Engineer: What surface of the target does the binder cover?

Analyst: The target is a bacterial nucleotidyltransferase domain-containing protein. Our antibody Fv covers its first helix, its C-terminal strand and a second helical patch, a surface where lysines and arginines surround hydrophobic side chains. All structures and binding effects here are computed, not measured, and may be mistaken.

Engineer: These are the sequences, numbered sequentially along each chain, without an antibody scheme.

Target: MVKTKTEIRSIIEDSIRYLRNKISISSAYLFGSYASGTAGAWSDIDLAVFSRDADKMKIEDKAKLASELRLRCHTEVELHIFPQRALKEARTTNFYGYILKTGKKVF

Starting design: VH: QVQLVQSGAEVKKPGASVKVSCKASGYTSTSNDIHWVRQAPGQGLEWMGEIDREIGLTNYNEKFKSRVTMTRDTSTSTVYMELSSLRSEDTAVYYCARSYILVGFGLWGQGTTVTVSS VL: DIQMTQSPSSLSASVGDRVTITCRASQGVDLFTAWYQQKPGKAPKLLIYSDDRLFTGVPSRFSGSGSGTDFTFTISSLQPEDIATYYCQQEYLQVPTFGQGTKLEIK

Predicted starting complex, target first:
């Protein structure tokens, strides 16, 4: 089932509240199909988090946090943890630029 | 306990500039964005722009882009909004504010009155 | 660009009345709304965020709802301390936009 606006809101709020106790969050964006209104029944919820802590995290640490978040939300949240400096590296031709241009700022 | 404390009232002549400060105090793990919103007497709220207080990245309302500059000083947790080429229409209360989750400004400064008169 | 049109621009009601204020966005996107109360000489206070979530410390007589382009703010039983101007807000492509305000007075 495609998630409703209210379900997406709850997932985002729960995600932010959980994550802000684990890592710093400079800003966060909902992007992808739920941000553009093109979500299907099997679409992930794409959540980008820009964090000062990202460069200090090993791949395993990021994967663990993403796993814990999915368990908390009982759904397929696709967590993307980026370094804070990526906000300055955004360009129209790169992934950061896509997120910032098309995404919904949620934090 | 987080607070946003703004600099005091300003009286300016047309053509001058004004620089308003907004200092964050207290412990917080909130988002880095500080927004500026102004309100002319008897009028509604008008968003001017935002700045990331750590990296300095700005996003300005196109209406003000040619006259507004936002800066920060990370050592004092202070952001600044400077509006140049002042006109009488710029007479307003200027607020700084911080984002909450999704849509909404959950924390506001007390406001800074700027009066532009000859 | 999103324009936000509030209705009515002013309103008189009696203590105990149900008060309804509407906000219409100029484009039909799935946007979240916020609602603010502002008393003379004071900064705005966030009452409702993300369409219908009460901000910390806000009395339960305040509520929000809406979908598409039409959003509603309700005071279920008007109190004397609710005299204020109320603003809606949305954000599209990282640009916040406020409604023009509704001045609420007690008869």

What is the expected effect of VL Q94Y on binding?

Analyst: It is expected to diminish binding. VL Q94, in CDR-L3, hydrogen-bonds to the backbone of target L100. With tyrosine, the complex has no reliable placement, perhaps because a bulky ring cannot stand in for the amide.

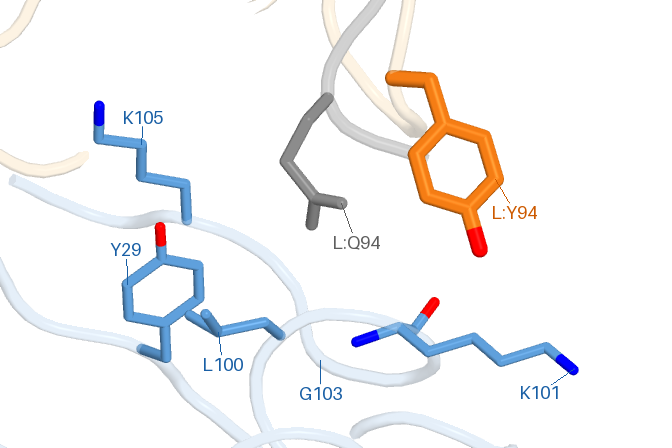
VL Q94Y overlaid on the earlier pose near target L100, G103 and K105, with the old side chain gray, the new one orange and target residues blue. In every panel, a dashed line is a polar contact in that particular model; only those that persist from model to model count as bonds in the text.

Engineer: Is binding enhanced by VL S50M?

Analyst: No, it is predicted to be diminished. VL S50, in CDR-L2, makes a backbone hydrogen bond with target R9. The methionine variant docks only uncertainly, which suggests little room for a long side chain there.

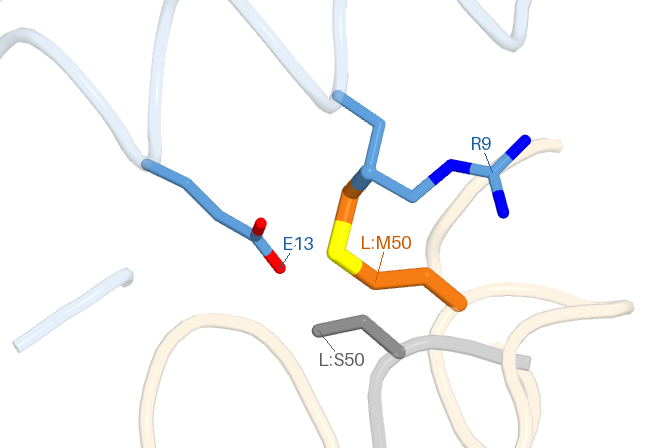
VL S50M with target R9 and E13.

Engineer: How does VH I55V alter recognition of the target?

Analyst: Predicted recognition worsens. VH I55, in CDR-H2, rests against target Q84, L87 and K88, with a backbone hydrogen bond to K88. Valine yields no dependable pose; being one carbon shorter, it may cover that patch less well.

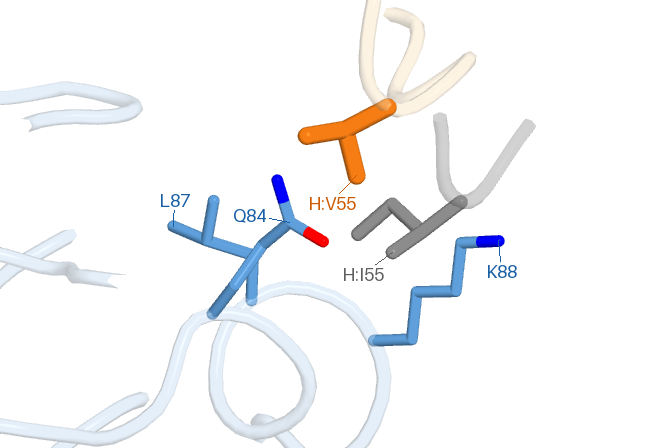
VH I55V with target Q84, L87 and K88.

Engineer: Is VH S29F likely to hurt the interaction?

Analyst: No, it should help, according to the prediction. Serine at this CDR-H1 position only grazes target R20 and F107, whereas phenylalanine lies against I16, R17, R20 and F107. The ring plausibly covers hydrophobic surface, including the arginine stems, that serine leaves open. VL Y49 also gains a hydrogen bond to target E13, and VL Q94 settles against target K105. This becomes the parent sequence, the baseline for comparison.

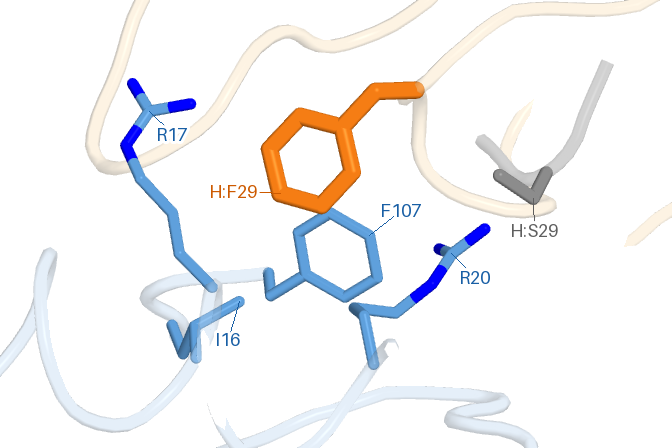
VH S29F with target I16, R17, R20 and F107, the old binder overlaid on the new pose.

Engineer: Give a verdict on VH I55V in this new parent sequence: tighter, looser or the same?

Analyst: Much looser, as modelled. Isoleucine still contacts target Q84, L87 and K88, and valine again leaves the placement unresolved. VH F29 evidently does not compensate for the shorter side chain.

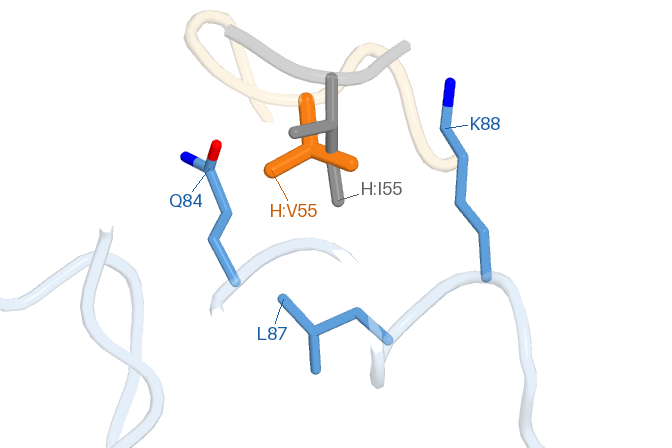
VH I55V with target Q84, L87 and K88.

Engineer: What effect should we expect from VL F32Y?

Analyst: It is expected to diminish binding greatly. VL F32, in CDR-L1, leans on target K104 and V106. Tyrosine adds only a hydroxyl, yet no trustworthy pose emerges. A polar tip may suit this spot poorly, though the contacts do not establish that.

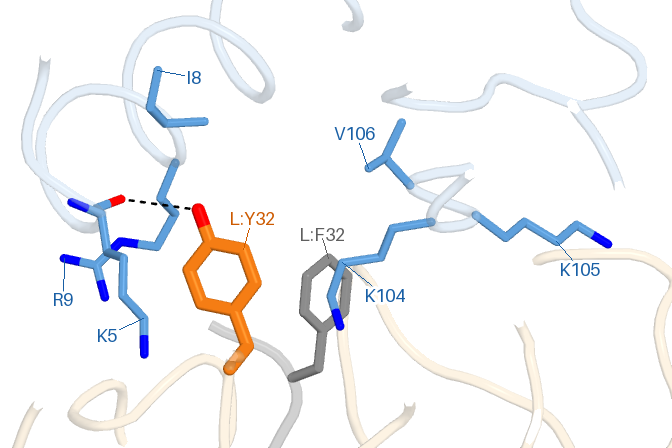
VL F32Y with target K5, R9, K104 and V106.

Engineer: Does VL Y49H enhance binding?

Analyst: No, predicted binding is sharply diminished. This framework tyrosine hydrogen-bonds to target E13. The histidine variant cannot be placed with confidence, so the cause remains unclear.

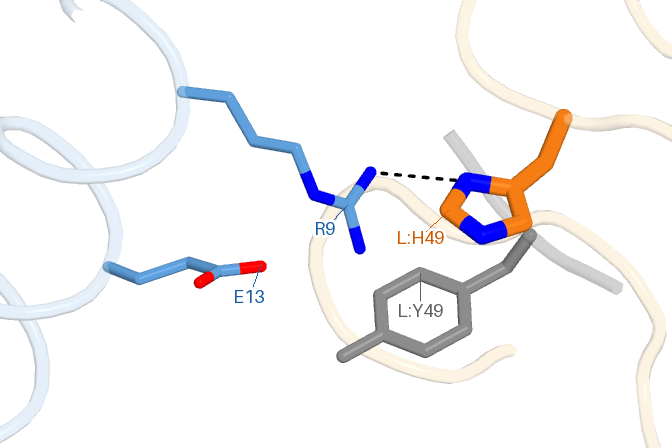
VL Y49H with target R9 and E13.

Engineer: How does VH N32Y change recognition?

Analyst: Recognition worsens in the prediction. VH N32, in CDR-H1, sits against target S26, but tyrosine finds no stable contact and the binder shifts. VH D52 replaces VH E50 in a salt bridge with target K105. VH R53 gains a hydrogen bond to the target S26 backbone, but also approaches the like-charged K105. VH I55 loses its hydrogen bond to target K88, and VH L57 leaves target L87. The ring seems too large for this site.

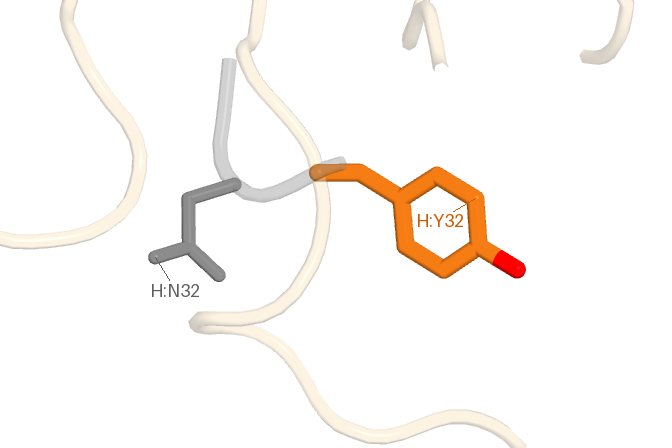
VH N32Y, the old binder overlaid on the new pose, with no target residue near enough to draw.

Engineer: Is VL L93W likely to hurt?

Analyst: Yes, the prediction is that it does. This CDR-L3 leucine only brushes target K104, while tryptophan rests on T102. VH I101 gains contact with target R17 and VL Y92 hydrogen-bonds to target K104, but VL Q94 loses its bond to the target G103 backbone. That loss may outweigh the gains.

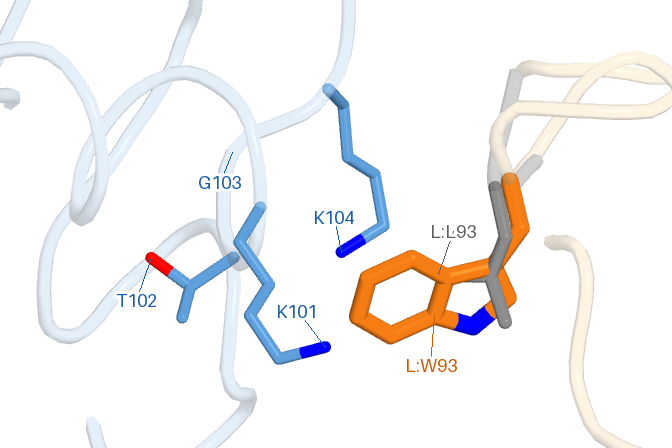
VL L93W with target K101, T102, G103 and K104.

Engineer: Tighter, looser or the same for VL Y92P?

Analyst: Predicted to be far looser. VL Y92 lies along target K104, and with proline there is no convincing pose. Proline removes the aromatic surface and restricts the backbone, which could distort CDR-L3.

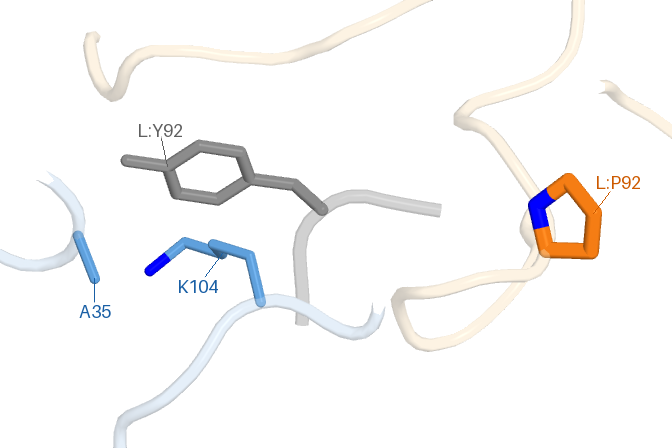
VL Y92P overlaid on the earlier pose, with target A35 and K104.

Engineer: What is the expected effect of VH D52N together with VL Y49K?

Analyst: The pair is expected to enhance binding. VH D52, in CDR-H2, scarcely reaches target L87, whereas asparagine hydrogen-bonds to the target S26 backbone; its amide can donate a hydrogen bond, which aspartate normally cannot. VH N32 now bonds to the backbone of target I25 and S26, and VH E54 to S26, although VH I55 stops packing against target K88.

VL K49 gives up tyrosine's hydrogen bond and hardly contacts target E13, so that bond appears dispensable here. The network around S26 is a plausible explanation, but neither substitution can be credited alone. Both enter the parent sequence.

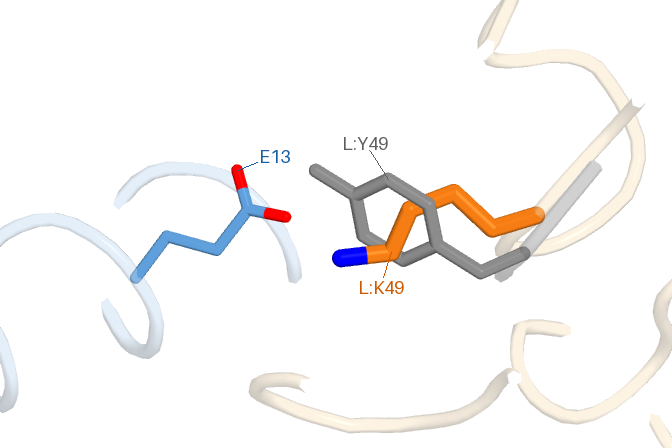
VL Y49K with target E13.

Engineer: Is binding enhanced by VL F32Y on this background?

Analyst: No, computed binding is diminished. Tyrosine keeps phenylalanine's contact with target K104 and adds a hydrogen bond to the K105 backbone. However, VL R53 loses its packing against target R9, and VH I55 trades target L87 for K88. Accommodating the hydroxyl may disturb the wider fit.

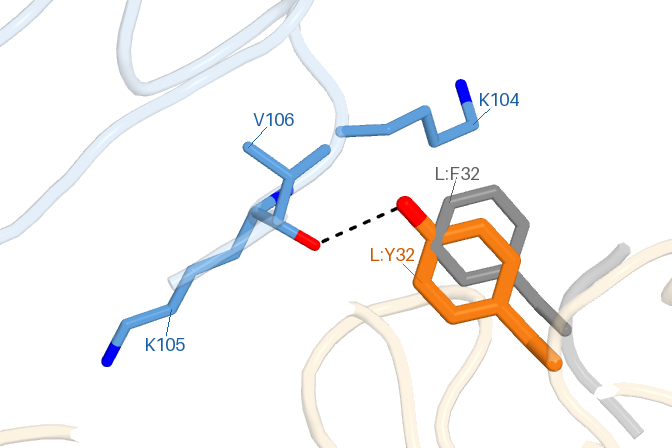
VL F32Y with target K104, K105 and V106.

Engineer: How do VH E54I and VL F32S together alter recognition?

Analyst: Modelled recognition worsens greatly. VH E54, in CDR-H2, hydrogen-bonds to target S26 and Q84 and forms a salt bridge with target R52, none of which an isoleucine side chain can do. Serine removes the VL F32 ring from beside target K104. No reliable pose remains, and either substitution, or both, could be responsible.

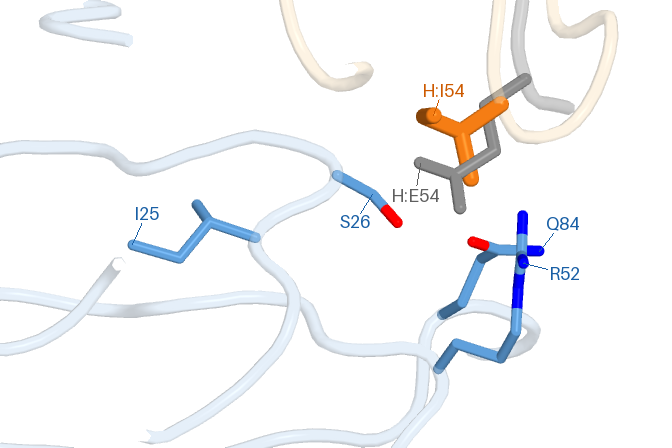
VH E54I with target I25, S26, R52 and Q84.

Engineer: Is VL Q94N likely to hurt the interaction?

Analyst: No, it is predicted to help. Glutamine hydrogen-bonds to the backbone of target L100 and G103 and leans on K105. Asparagine bonds to the backbone of G103 and K105 instead. VL L31 gains packing against target L30 and K104, while VL Y92 loses it with K104. The shorter amide appears to match the strand edge better, and it joins the parent sequence.

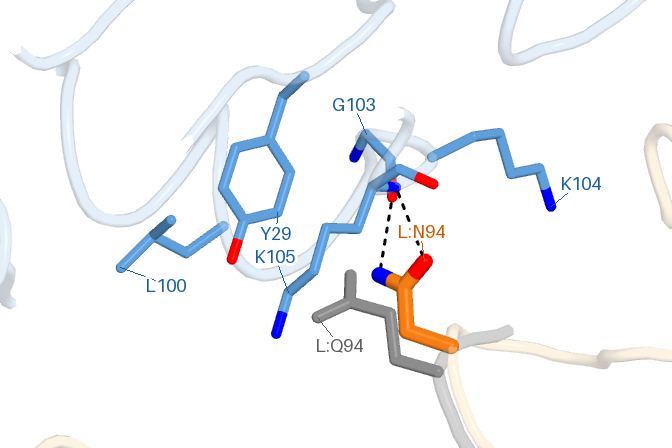
VL Q94N with target L100, G103, K104 and K105.

Engineer: What is the verdict on VL L31D with VL N94Q?

Analyst: Much looser, by prediction. VL L31, in CDR-L1, packs against target L30 and K104 and makes a backbone hydrogen bond with target K5. Aspartate instead lies against K5 and R9, forming a salt bridge with R9. The restored glutamine bonds to the target L100 backbone in place of G103 and K105.

VL F32 moves from target K5 to K104, VL K49 pairs with target E13, and VL Y92 bonds to target K104. The new salt bridges apparently do not offset the losses. Undoing VL Q94N probably contributes, so the aspartate's share is uncertain.

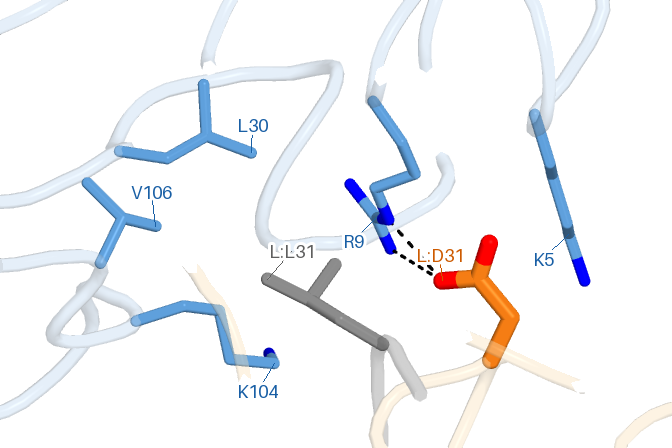
VL L31D with target K5, R9, L30 and K104.

Engineer: What is VL D52W expected to do?

Analyst: It is expected to diminish binding substantially. This CDR-L2 aspartate forms a salt bridge with target R9, which tryptophan only skims. VL L31 also loses its contacts with target K5, L30 and K104. VL D30 gains a salt bridge with target K5, and VH I55 a backbone hydrogen bond with target K88, but these seem poor compensation for losing the charge beside R9.

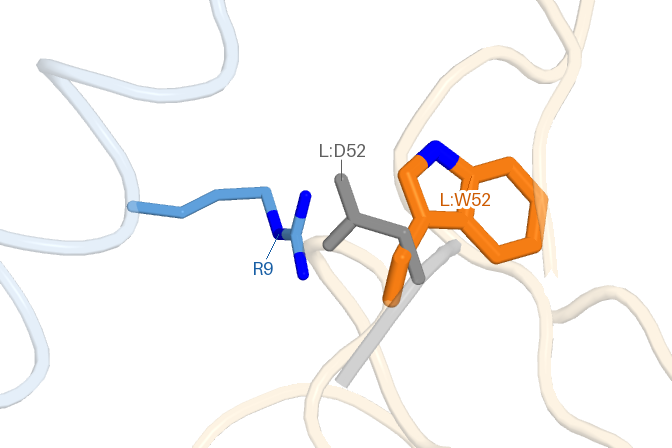
VL D52W with target R9.

Engineer: Does VH I101N enhance binding?

Analyst: No, it is greatly diminished in the prediction. VH I101, in CDR-H3, nestles against target E13, I16 and F107, while asparagine makes only glancing contact with E13 and V106. VH I55 gains the backbone bond with target K88, but VL L31 leaves target L30. A polar amide probably cannot replace isoleucine on this largely hydrophobic patch.

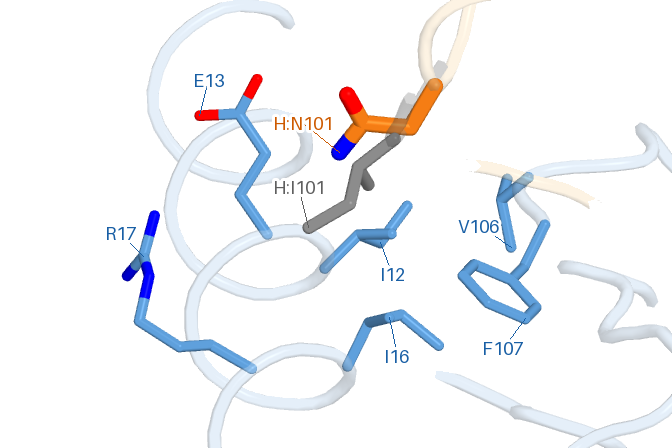
VH I101N with target E13, I16, V106 and F107.

Engineer: Which design is best overall?

Analyst: The one carrying VH S29F, VH D52N, VL Y49K and VL Q94N. Its predicted binding is far better than the starting design's, and its interface is modelled with confidence.

Final design: VH: QVQLVQSGAEVKKPGASVKVSCKASGYTFTSNDIHWVRQAPGQGLEWMGEINREIGLTNYNEKFKSRVTMTRDTSTSTVYMELSSLRSEDTAVYYCARSYILVGFGLWGQGTTVTVSS VL: DIQMTQSPSSLSASVGDRVTITCRASQGVDLFTAWYQQKPGKAPKLLIKSDDRLFTGVPSRFSGSGSGTDFTFTISSLQPEDIATYYCQQEYLNVPTFGQGTKLEIK

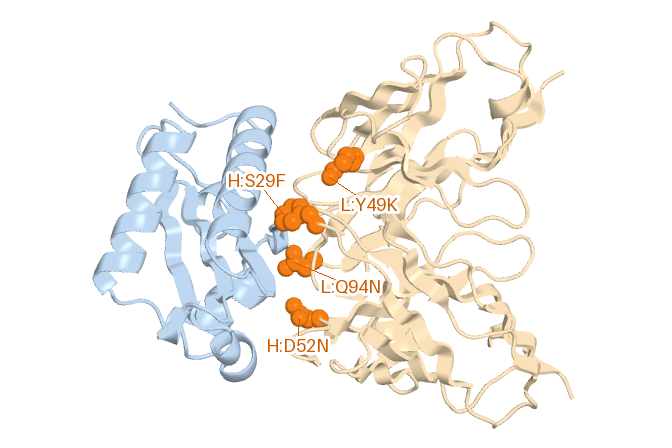
The whole final complex, with the target pale blue, the binder pale orange and side chains that differ from the start as orange spheres.

Engineer: What does this target want from a binder?

Analyst: The predictions favor hydrophobic cover: an aromatic at VH 29 and isoleucine at VH 101 over target I16 and F107, isoleucine at VH 55 against target L87, and phenylalanine at VL 32. VH L102 and VL L31 add packing, though neither is varied alone.

They also favor compact amides facing exposed backbone: VL N94 at target G103 and K105, and VH N32 and N52 around target S26, although N52 is only assessed alongside VL K49.

Acidic residues meet the basic ones. VL D52 with target R9 has the most direct support; VL D51 pairs with target K5, VH E54 with target R52, and VH D33 and E50 with target K105.

The predictions discourage extra bulk at VH 32 and VL 50, 93 and 94, tyrosine at VL 32, histidine at VL 49, proline at VL 92, and shrinking or polarising the key isoleucines. A new hydrogen bond or salt bridge is no guarantee of gain when existing contacts are lost.